Notebook: redesigning a nanobody against a bacterial RidA family protein

A tyrosine on an exposed loop is the most distinctive feature of this site. Its broad aromatic ring offers a surface to pack against, and its polar hydroxyl can form hydrogen bonds. The target is a RidA family protein from bacteria, and the sequence used may be one domain of it. The binder is a nanobody, a single antibody domain that binds mainly through three loops, CDR1, CDR2 and CDR3. Both chains are numbered sequentially from their first residue, so the nanobody positions do not follow an antibody numbering scheme.

Target sequence: MTHFERIDPEGDFPYLMGAYSHGVKVPLPGADLIFLTGQKAVDSAGHVIAPGDPEKQTEYVFENTRKLLEAAGATMEHVVKAQIYVLNMQDFPIISKVRNRYFENVRPASVMVQVGALAKPGCVVEVAVTAVVPHR
Starting nanobody: QVQLQESGGGLVQAGGSLRLSCAASGNTSSIYAIGWYRQAPGKEREFVAAIGRDRRTKYADSVKGRFTISRDNAKNTVYLQMNSLKPEDTAVYYCASDDLDYWGQGTQVTVSS

This is the structural model for those sequences.
Amino acid sequence: MTHFERIDPEGDFPYLMGAYSHGVKVPLPGADLIFLTGQKAVDSAGHVIAPGDPEKQTEYVFENTRKLLEAAGATMEHVVKAQIYVLNMQDFPIISKVRNRYFENVRPASVMVQVGALAKPGCVVEVAVTAVVPHR
Amino acid sequence: QVQLQESGGGLVQAGGSLRLSCAASGNTSSIYAIGWYRQAPGKEREFVAAIGRDRRTKYADSVKGRFTISRDNAKNTVYLQMNSLKPEDTAVYYCASDDLDYWGQGTQVTVSS
């Protein structure tokens, strides 16, 4: 018996090559809780988009996040938590600028931390979001 | 600690068939999925097909209905059966695993008209 369903969208989403999904949806009383897999600026063929460029990578990451939320029946306005991992905190102003544009009207809980590495060389930012979609 | 080796490439006339193999060695118990990617001269690498340990498959739209991916877990080998080949399928074909961390050396497929 499964307490959640996997988000495995068709179309222009990459095949994930490990034992994980694009996200999971957990049905609860009154709402669905959605956890998305961390998004990096990497396309479905493994190319790093705009290597080392925090502005373009953050835009790519948030746009992918938006598309995955829509495939899961949610929108950016359903986001309640954002976890933002950066390679270099000097990029904070530009990453924050892009984040603020996408979250202008929702203002979720947020954390941004510098990490020692991201799994793909050339990526400088990764974002994982949690969303809550009320029933009716 | 995983090695991937492609084989089965070659020259074939349009409308023909080839079967590519991707043999995995080393720490193969860690491999969840293997995928095929291709790169034509002057173009960016693109996804072709992938298959997971659970045998779930995905194909690029350009190859659906013509290519079939399968796996033999006993041999740690993934196969790409390519039918109805077109000149546009000409490329170096690579197999990859583990979030694209391990890549083979590539095998050339050339489709002539």

The tyrosine is target Tyr15. Around it lie Gly11, Phe13, Leu16, Met17, Gly18, Ala19 and Tyr20, with Ser44 to His47 and Lys120 nearby. In the starting design, binder Ala50, Arg56, Lys58 and framework Phe47 packed on Tyr15, and the backbones of Gly52 and Arg56 hydrogen-bonded to it. The Lys58 side chain also reached the backbones of Gly11 and Phe13. In CDR1, Tyr32 lay on Gly18 and Ala19, while Ala33 touched Tyr15 and Met17. In CDR3, Asp99 hydrogen-bonded to Tyr20 and Leu100 packed on Met17. Framework Arg45 held the backbone of Ala45 and packed on His47, but Glu44 sat close to target Asp43, a pairing of like charges.

The structures were modelled, and every shift in binding was a prediction, not a measurement. Whether any of these designs really binds is unknown. Each candidate was compared with the working design, the best so far.

1. The first candidate carried Gly52Tyr/Leu100Gly, in CDR2 and CDR3. Its predicted affinity was much lower, and the starting design remained the working design. Gly52 had offered only its backbone to target Tyr15, while Leu100 had packed on Met17. The model found no reliable placement for the changed binder, so no new contacts can be read. One inference is that a large side chain at 52 crowds Tyr15, but the loss of the leucine side chain came in the same step.

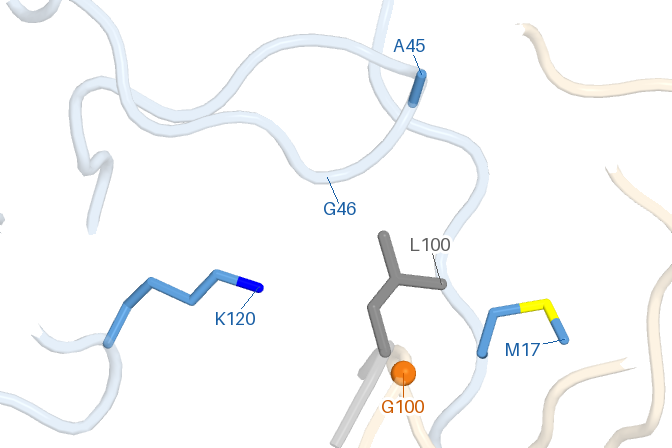
Close-up of Leu100Gly near target Met17, Ala45, Gly46 and Lys120, with the old side chain gray, the new one orange and the target's residues blue. Here and below, any dashes link polar atoms that lie close in one sampled model; a bond that most other predictions lack is treated as absent in the text.

2. The next candidate combined Ala50Ile/Leu100Gln. It was strongly disfavored by the calculation, and the working design stood. Ala50, in CDR2, had packed its small side chain on target Tyr15, and Leu100 had again supplied a greasy contact to Met17. The new arrangement could not be predicted with confidence. The bulkier isoleucine may have been too large for the space beside Tyr15, though the polar glutamine could equally have contributed.

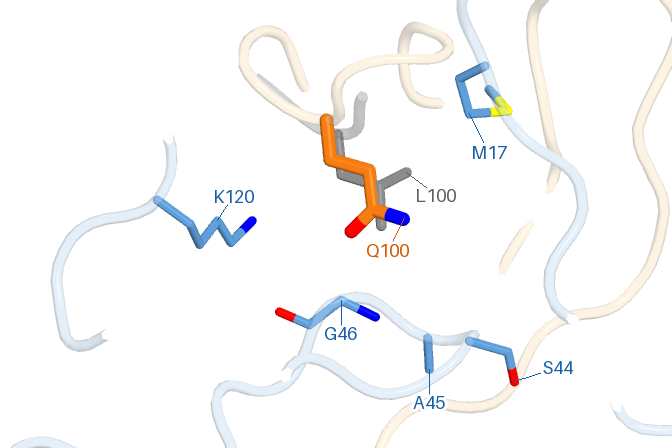
Close-up of Leu100Gln near target Met17, Ser44, Ala45, Gly46 and Lys120, with the variant laid onto the earlier design's pose.

3. Gly52Gln/Leu100Ile came next. Predicted binding was sharply reduced, and nothing was carried forward. The isoleucine kept the greasy character and approximate size of Leu100, which had packed on target Met17. The glutamine put a long polar side chain where Gly52 had only its backbone hydrogen bond to Tyr15. Crowding at 52 is again a reasonable inference, but the two substitutions were not separated and the model gave no trustworthy contacts for either.

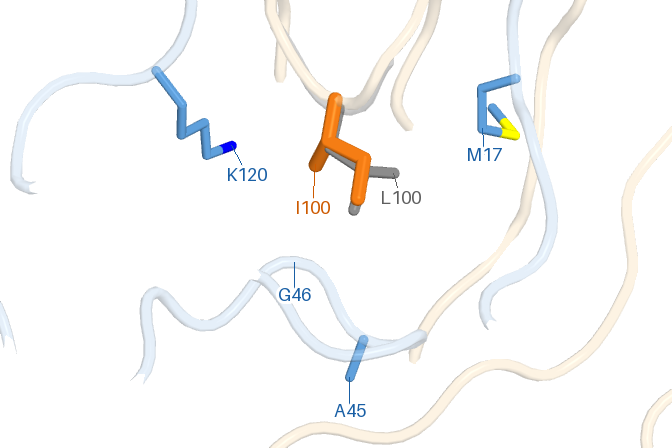
Close-up of Leu100Ile near target Met17, Ala45, Gly46 and Lys120.

4. This candidate carried Tyr32Phe/Gly35Tyr/Asp98Tyr, two changes in CDR1 and one in CDR3. Predicted affinity was far lower, so the working design was kept. Tyr32 had packed on target Gly18 and Ala19, whereas Gly35 and Asp98 had made only slight contact with Met17. Phenylalanine preserves the aromatic ring at 32. The two added tyrosines bring much more bulk near Met17, a possible cause of the failure to find a dependable placement, but no single change can be blamed.

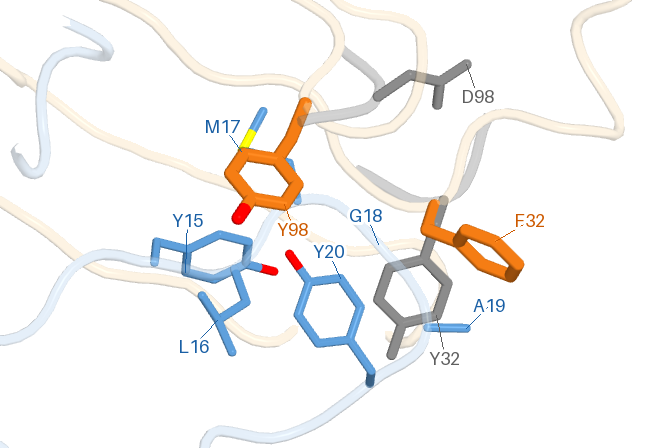
Close-up of Tyr32Phe/Asp98Tyr near target Tyr15, Leu16, Met17, Gly18, Ala19 and Tyr20, with the variant laid onto the earlier design's pose.

5. Ala33Val/Lys58Glu was tried on the same working design. The calculation disfavored it heavily, and it was set aside. Ala33 had packed on target Tyr15 and Met17. Lys58 had packed on Tyr15 while its side chain hydrogen-bonded to the backbones of Gly11 and Phe13. Glutamate reverses the charge at 58 and probably cannot replace those lysine contacts. That remains an inference, because valine changed the neighboring contact too and the binder was not placed confidently.

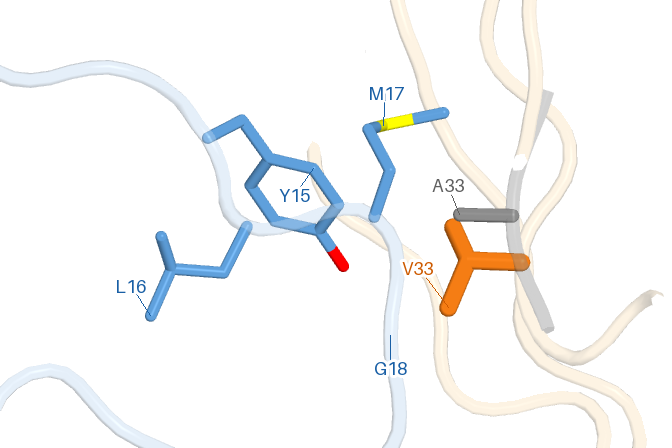
Close-up of Ala33Val near target Tyr15, Leu16, Met17 and Gly18.

6. Three tryptophans were introduced together as Tyr32Trp/Gly35Trp/Ala50Trp. Predicted binding was greatly reduced, leaving the working design as it was. Before the change, Tyr32 covered target Gly18 and Ala19, Gly35 lay lightly against Met17, and Ala50 packed on Tyr15. Tryptophan is the bulkiest of the standard side chains, and three of them probably overfilled this surface. The model offered no settled interface from which to tell which one mattered most.

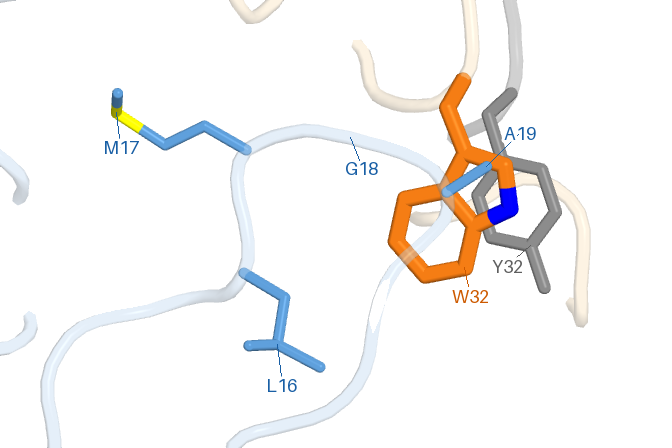
Close-up of Tyr32Trp near target Leu16, Met17, Gly18 and Ala19.

7. Asp98Asn/Asp99Tyr changed two neighboring CDR3 residues. Predicted affinity was higher, and this candidate became the working design. Asp99 had packed on target Tyr20 and hydrogen-bonded to it. Tyr99 gave up that contact and packed on Met17 and Gly18 instead, while Tyr32 also gained packing on Met17. Asn98 made no lasting contact. The aromatic ring's fit to greasy Met17 may explain the gain, although the two substitutions were tested only as a pair.

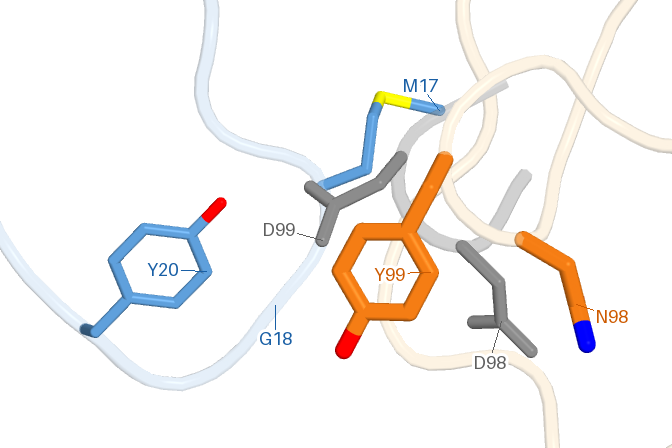
Close-up of Asp99Tyr/Asp98Asn near target Met17, Gly18 and Tyr20.

8. Built on that design, the next candidate carried Ala33Gly/Ala96Thr. Its predicted affinity was much lower, and the Asn98/Tyr99 design stayed in place. Ala33 had packed on target Tyr15 and Met17, and Ala96 had made slight contact with Met17. Glycine removes the small side chain at 33, so lost packing is a plausible contributor. Threonine added size and polarity at 96 at the same time, and the model could not place the result securely.

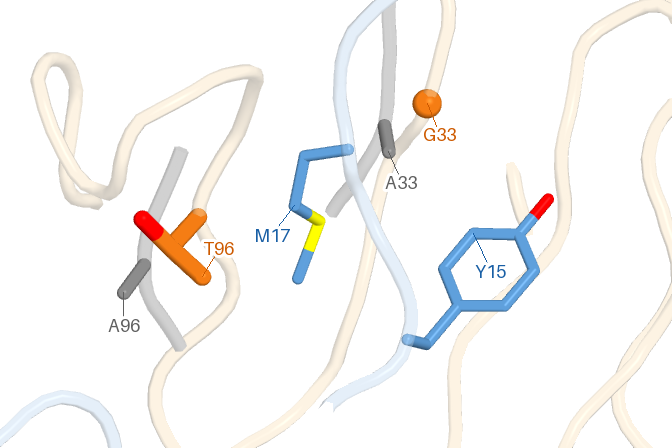
Close-up of Ala33Gly/Ala96Thr near target Tyr15 and Met17.

9. Arg56Pro/Leu100His altered CDR2 and CDR3 together. Predicted binding was improved, and both substitutions entered the working design. Pro56 kept the backbone hydrogen bond to target Tyr15 but lost the arginine's packing. Neighboring Arg55 now packed on Tyr15, and its side chain hydrogen-bonded to the backbone of Gly18. His100 packed on Gly46, and Tyr37 gained Met17, while Tyr99 lost its packing on Met17 and Gly18. The new role of Arg55 may have outweighed those losses, but the pair was not separated.

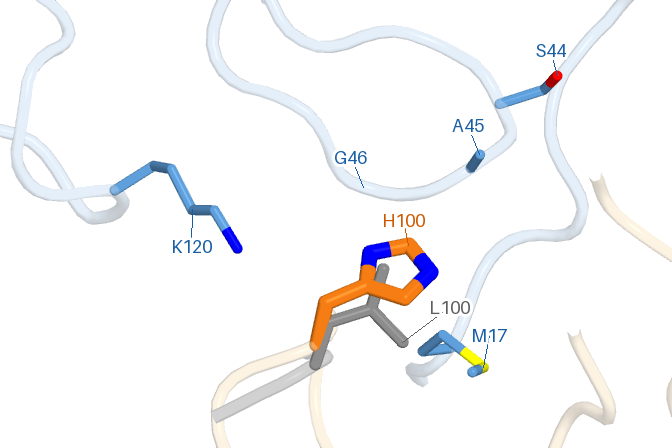
Close-up of Leu100His near target Met17, Ser44, Ala45, Gly46 and Lys120.

10. Ile51Leu/Arg55Lys/Pro56Leu changed three CDR2 positions. The calculation strongly disfavored the combination, and the working design was retained. Arg55 had packed on target Tyr15 and used its side chain to hydrogen-bond to the backbones of Leu16, Gly18 and Tyr20. Lys55 held no lasting contact. Leu56 kept the backbone bond to Tyr15, and position 51 still made only slight contact. Lysine keeps the charge but has fewer hydrogen-bonding groups than arginine, which may have mattered here.

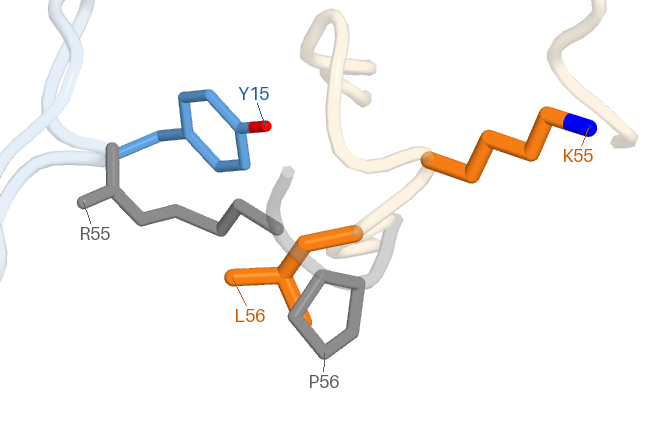
Close-up of Arg55Lys/Pro56Leu near target Tyr15, with the old binder laid onto the new pose.

11. Tyr32Met/Gly35Ser/Tyr99Arg was the next candidate. Predicted affinity fell by a large margin, so none of the three was adopted. Tyr32 had packed on target Met17, Gly18 and Ala19. Tyr99 had packed on Lys40 and Lys120, with its backbone hydrogen-bonded to Lys120. Arginine at 99 would bring a positive charge toward two positive lysines, a likely source of repulsion. The other changes may also have counted, and no reliable new interface was available.

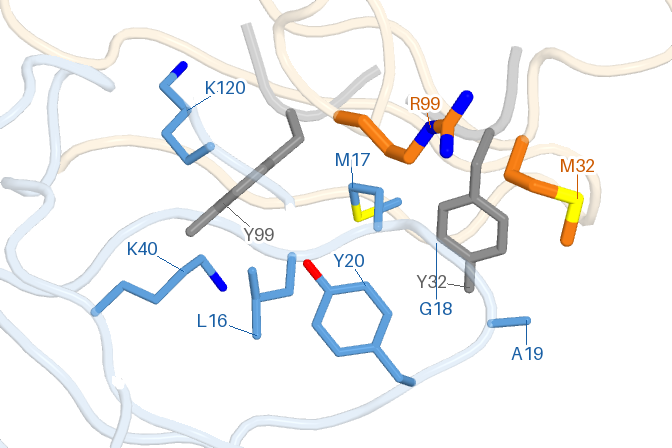
Close-up of Tyr32Met/Tyr99Arg near target Leu16, Met17, Gly18, Ala19, Tyr20, Lys40 and Lys120.

12. Ala33Pro/Gly52Tyr brought changes to CDR1 and CDR2. Predicted binding was much reduced, and the working design did not move. Ala33 had packed on target Tyr15 and Met17, and the backbone of Gly52 had hydrogen-bonded to Tyr15. The bulky tyrosine at 52 may again have crowded the site, but proline also restricts the chain at 33. With no confident placement to inspect, their effects cannot be divided.

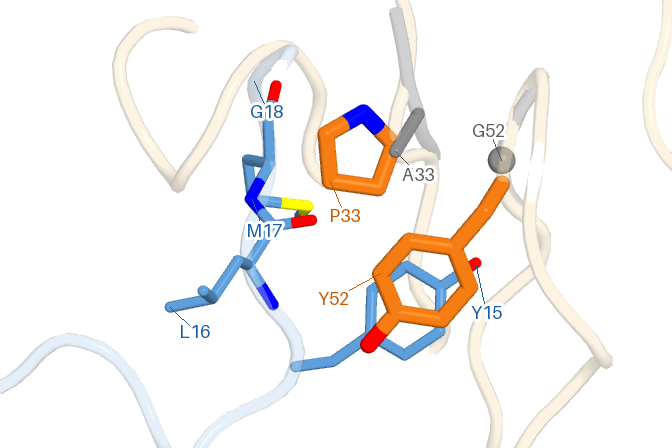
Close-up of Ala33Pro/Gly52Tyr near target Tyr15, Leu16, Met17 and Gly18, with the variant laid onto the earlier design's pose.

13. The next candidate carried Ile34Val/Arg55Gly. It was strongly disfavored by the calculation, and Arg55 stayed in the working design. Position 34 touched target Met17 only lightly before and after. Gly55 made no lasting contact, giving up the packing on Tyr15 and the side-chain hydrogen bonds to the backbones of Leu16, Gly18 and Tyr20. Tyr37 also lost its packing on Met17. Glycine has no side chain to replace arginine's, a probable reason for the drop.

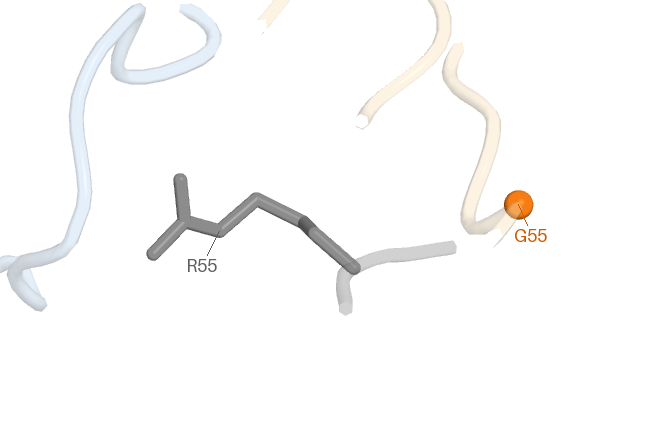
Close-up of Arg55Gly, with no target residue close enough to be drawn.

14. Ile31Val/Tyr32Arg/Tyr99Asp joined two CDR1 changes to one in CDR3. Predicted affinity was higher, and all three became part of the working design. Arg32 kept the packing on target Gly18 and Ala19 but not on Met17; position 31 made no lasting contact either way. Asp99 packed on Met17 and Tyr20, and its side chain hydrogen-bonded to Tyr20 and to the backbone of Met17. Its own backbone still bonded to Lys120, which also gained a salt bridge from Asp101. Negative charge near Lys120 is a sensible explanation, though not an isolated one.

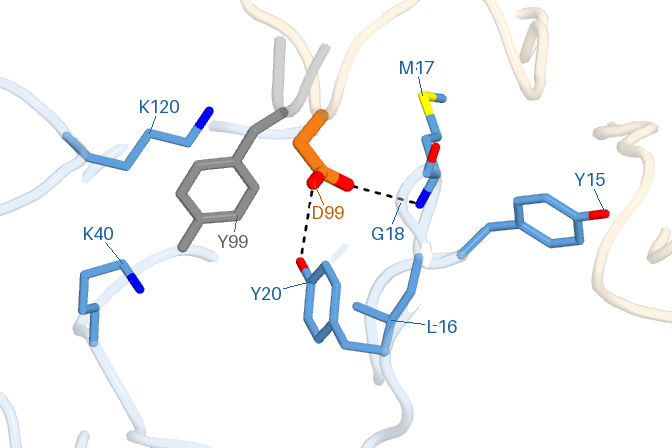
Close-up of Tyr99Asp near target Tyr15, Leu16, Met17, Gly18, Tyr20, Lys40 and Lys120.

15. Ile51Val/Arg53Thr was then tested in CDR2. Predicted binding was essentially unchanged, and the working design was left alone. Ile51 had made slight contact with target Tyr15, and valine did the same. Neither Arg53 nor Thr53 held a lasting contact. The small effect fits a modest trim at the edge of the interface paired with a change outside it.

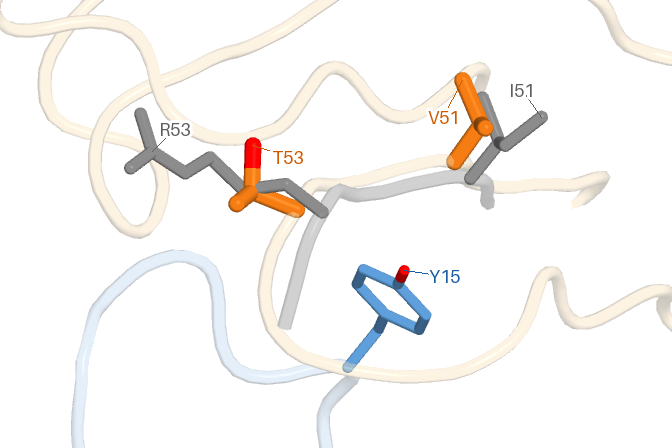
Close-up of Ile51Val/Arg53Thr near target Tyr15.

16. Arg32Lys/Arg55Lys/Asn98Ser was the following candidate. Predicted affinity was far lower, and both arginines were retained. Lys32 lost the packing on target Gly18 and Ala19. Lys55 still packed on Tyr15 and hydrogen-bonded to the backbone of Leu16, but lost its own backbone bond to Tyr15. Elsewhere, Asp99 no longer packed on Met17, and the salt bridge from Asp101 to Lys120 disappeared. Lysine preserves charge but not arginine's broader head group, which may be why these contacts were not fully reproduced.

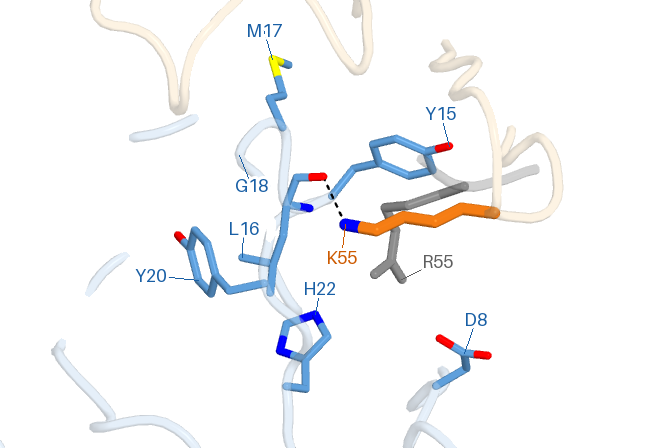
Close-up of Arg55Lys near target Asp8, Tyr15, Leu16, Met17, Gly18, Tyr20 and His22.

17. Arg55Val/Ser97Thr came next. The calculation disfavored it by a wide margin, and the working design was unchanged. Val55 still packed on target Tyr15 but lost the packing on Leu16 and the backbone hydrogen bond to Tyr15. Lys58 lost its bonds to the backbones of Gly11 and Phe13, and Asp99 lost Met17. Position 97 touched Met17 only slightly throughout. Valine's shorter, uncharged side chain probably could not fill arginine's role.

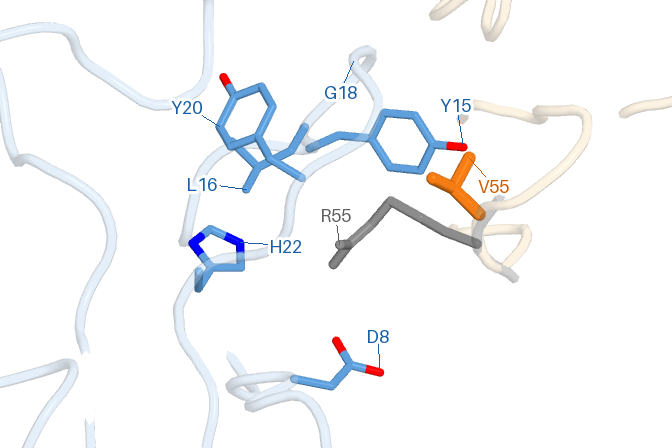
Close-up of Arg55Val near target Asp8, Tyr15, Leu16, Gly18, Tyr20 and His22.

18. Arg32Tyr/Gly52Arg was made on the same working design. Predicted binding was strongly reduced, and neither change was kept. Tyr32 still packed on target Gly18 and Ala19. Arg52 kept the backbone bond to Tyr15, packed on it, and added side-chain bonds to the backbones of Leu16, Gly18 and Tyr20. Yet Arg55 lost its contacts with Tyr15, and Tyr37 lost Met17. The new arginine may have displaced the old one, but the contacts alone do not explain so large a drop.

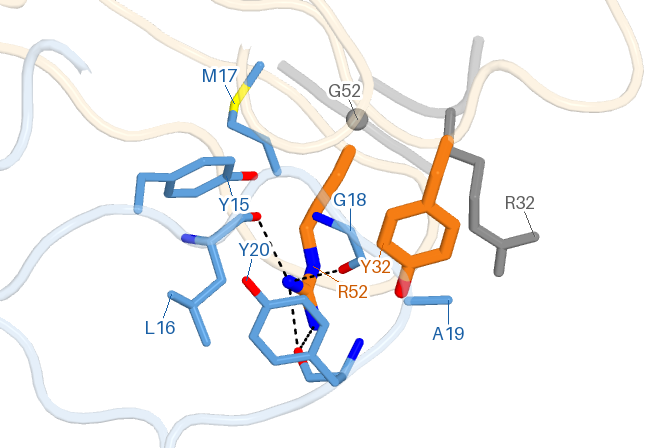
Close-up of Gly52Arg/Arg32Tyr near target Tyr15, Leu16, Met17, Gly18, Ala19 and Tyr20.

The overall best was the candidate from paragraph 14, carrying Ile31Val, Tyr32Arg, Arg56Pro, Asp98Asn and Leu100His relative to the start. Position 99 had gone from aspartate to tyrosine and back. Its predicted affinity was much higher than the starting design's, and its modelled interface was confident.

Final nanobody: QVQLQESGGGLVQAGGSLRLSCAASGNTSSVRAIGWYRQAPGKEREFVAAIGRDRPTKYADSVKGRFTISRDNAKNTVYLQMNSLKPEDTAVYYCASNDHDYWGQGTQVTVSS

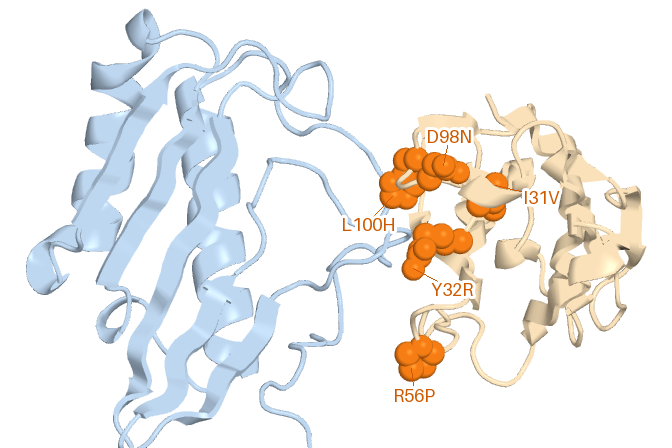
The whole final complex, with the target pale blue, the binder pale orange and the side chains that differ from the start shown as orange spheres.

What this target wants from a binder, as far as the predictions go, is a close fit around Tyr15 and Met17 with charge placed carefully at the edges. CDR2 carries much of the interface. The predictions favor glycine at 52, where tyrosine, glutamine and arginine all came with large losses, and arginine at 55, where lysine, glycine and valine did. Lys58 suits the backbones of Gly11 and Phe13, and its one tested replacement, glutamate, fared badly. Small alanine is favored at 50 over isoleucine or tryptophan. Every one of these substitutions had company, so the patterns are suggestive rather than proven.

In CDR1, alanine at 33 is favored over valine, glycine or proline, and glycine at 35 over tyrosine, tryptophan or serine, again only in combinations. Position 32 needs a side chain that covers Gly18 and Ala19. Arginine did so in the best design, but tyrosine made the same contacts, so its advantage is unproven.

In CDR3, the best design pairs Asp99 with Met17, Tyr20 and Lys120, and Asp101 with Lys120. Tyrosine at 99 also belonged to an improved design, so that position depends on its surroundings, but arginine there is best avoided near Lys40 and Lys120. Histidine at 100 is favored as part of a pair with Pro56. In the framework, Tyr37 and Arg45 support the edge around Ala45 and His47 and were never varied. The predictions favor keeping these anchors, avoiding bulk beside Tyr15, and testing substitutions singly where combinations left the cause open.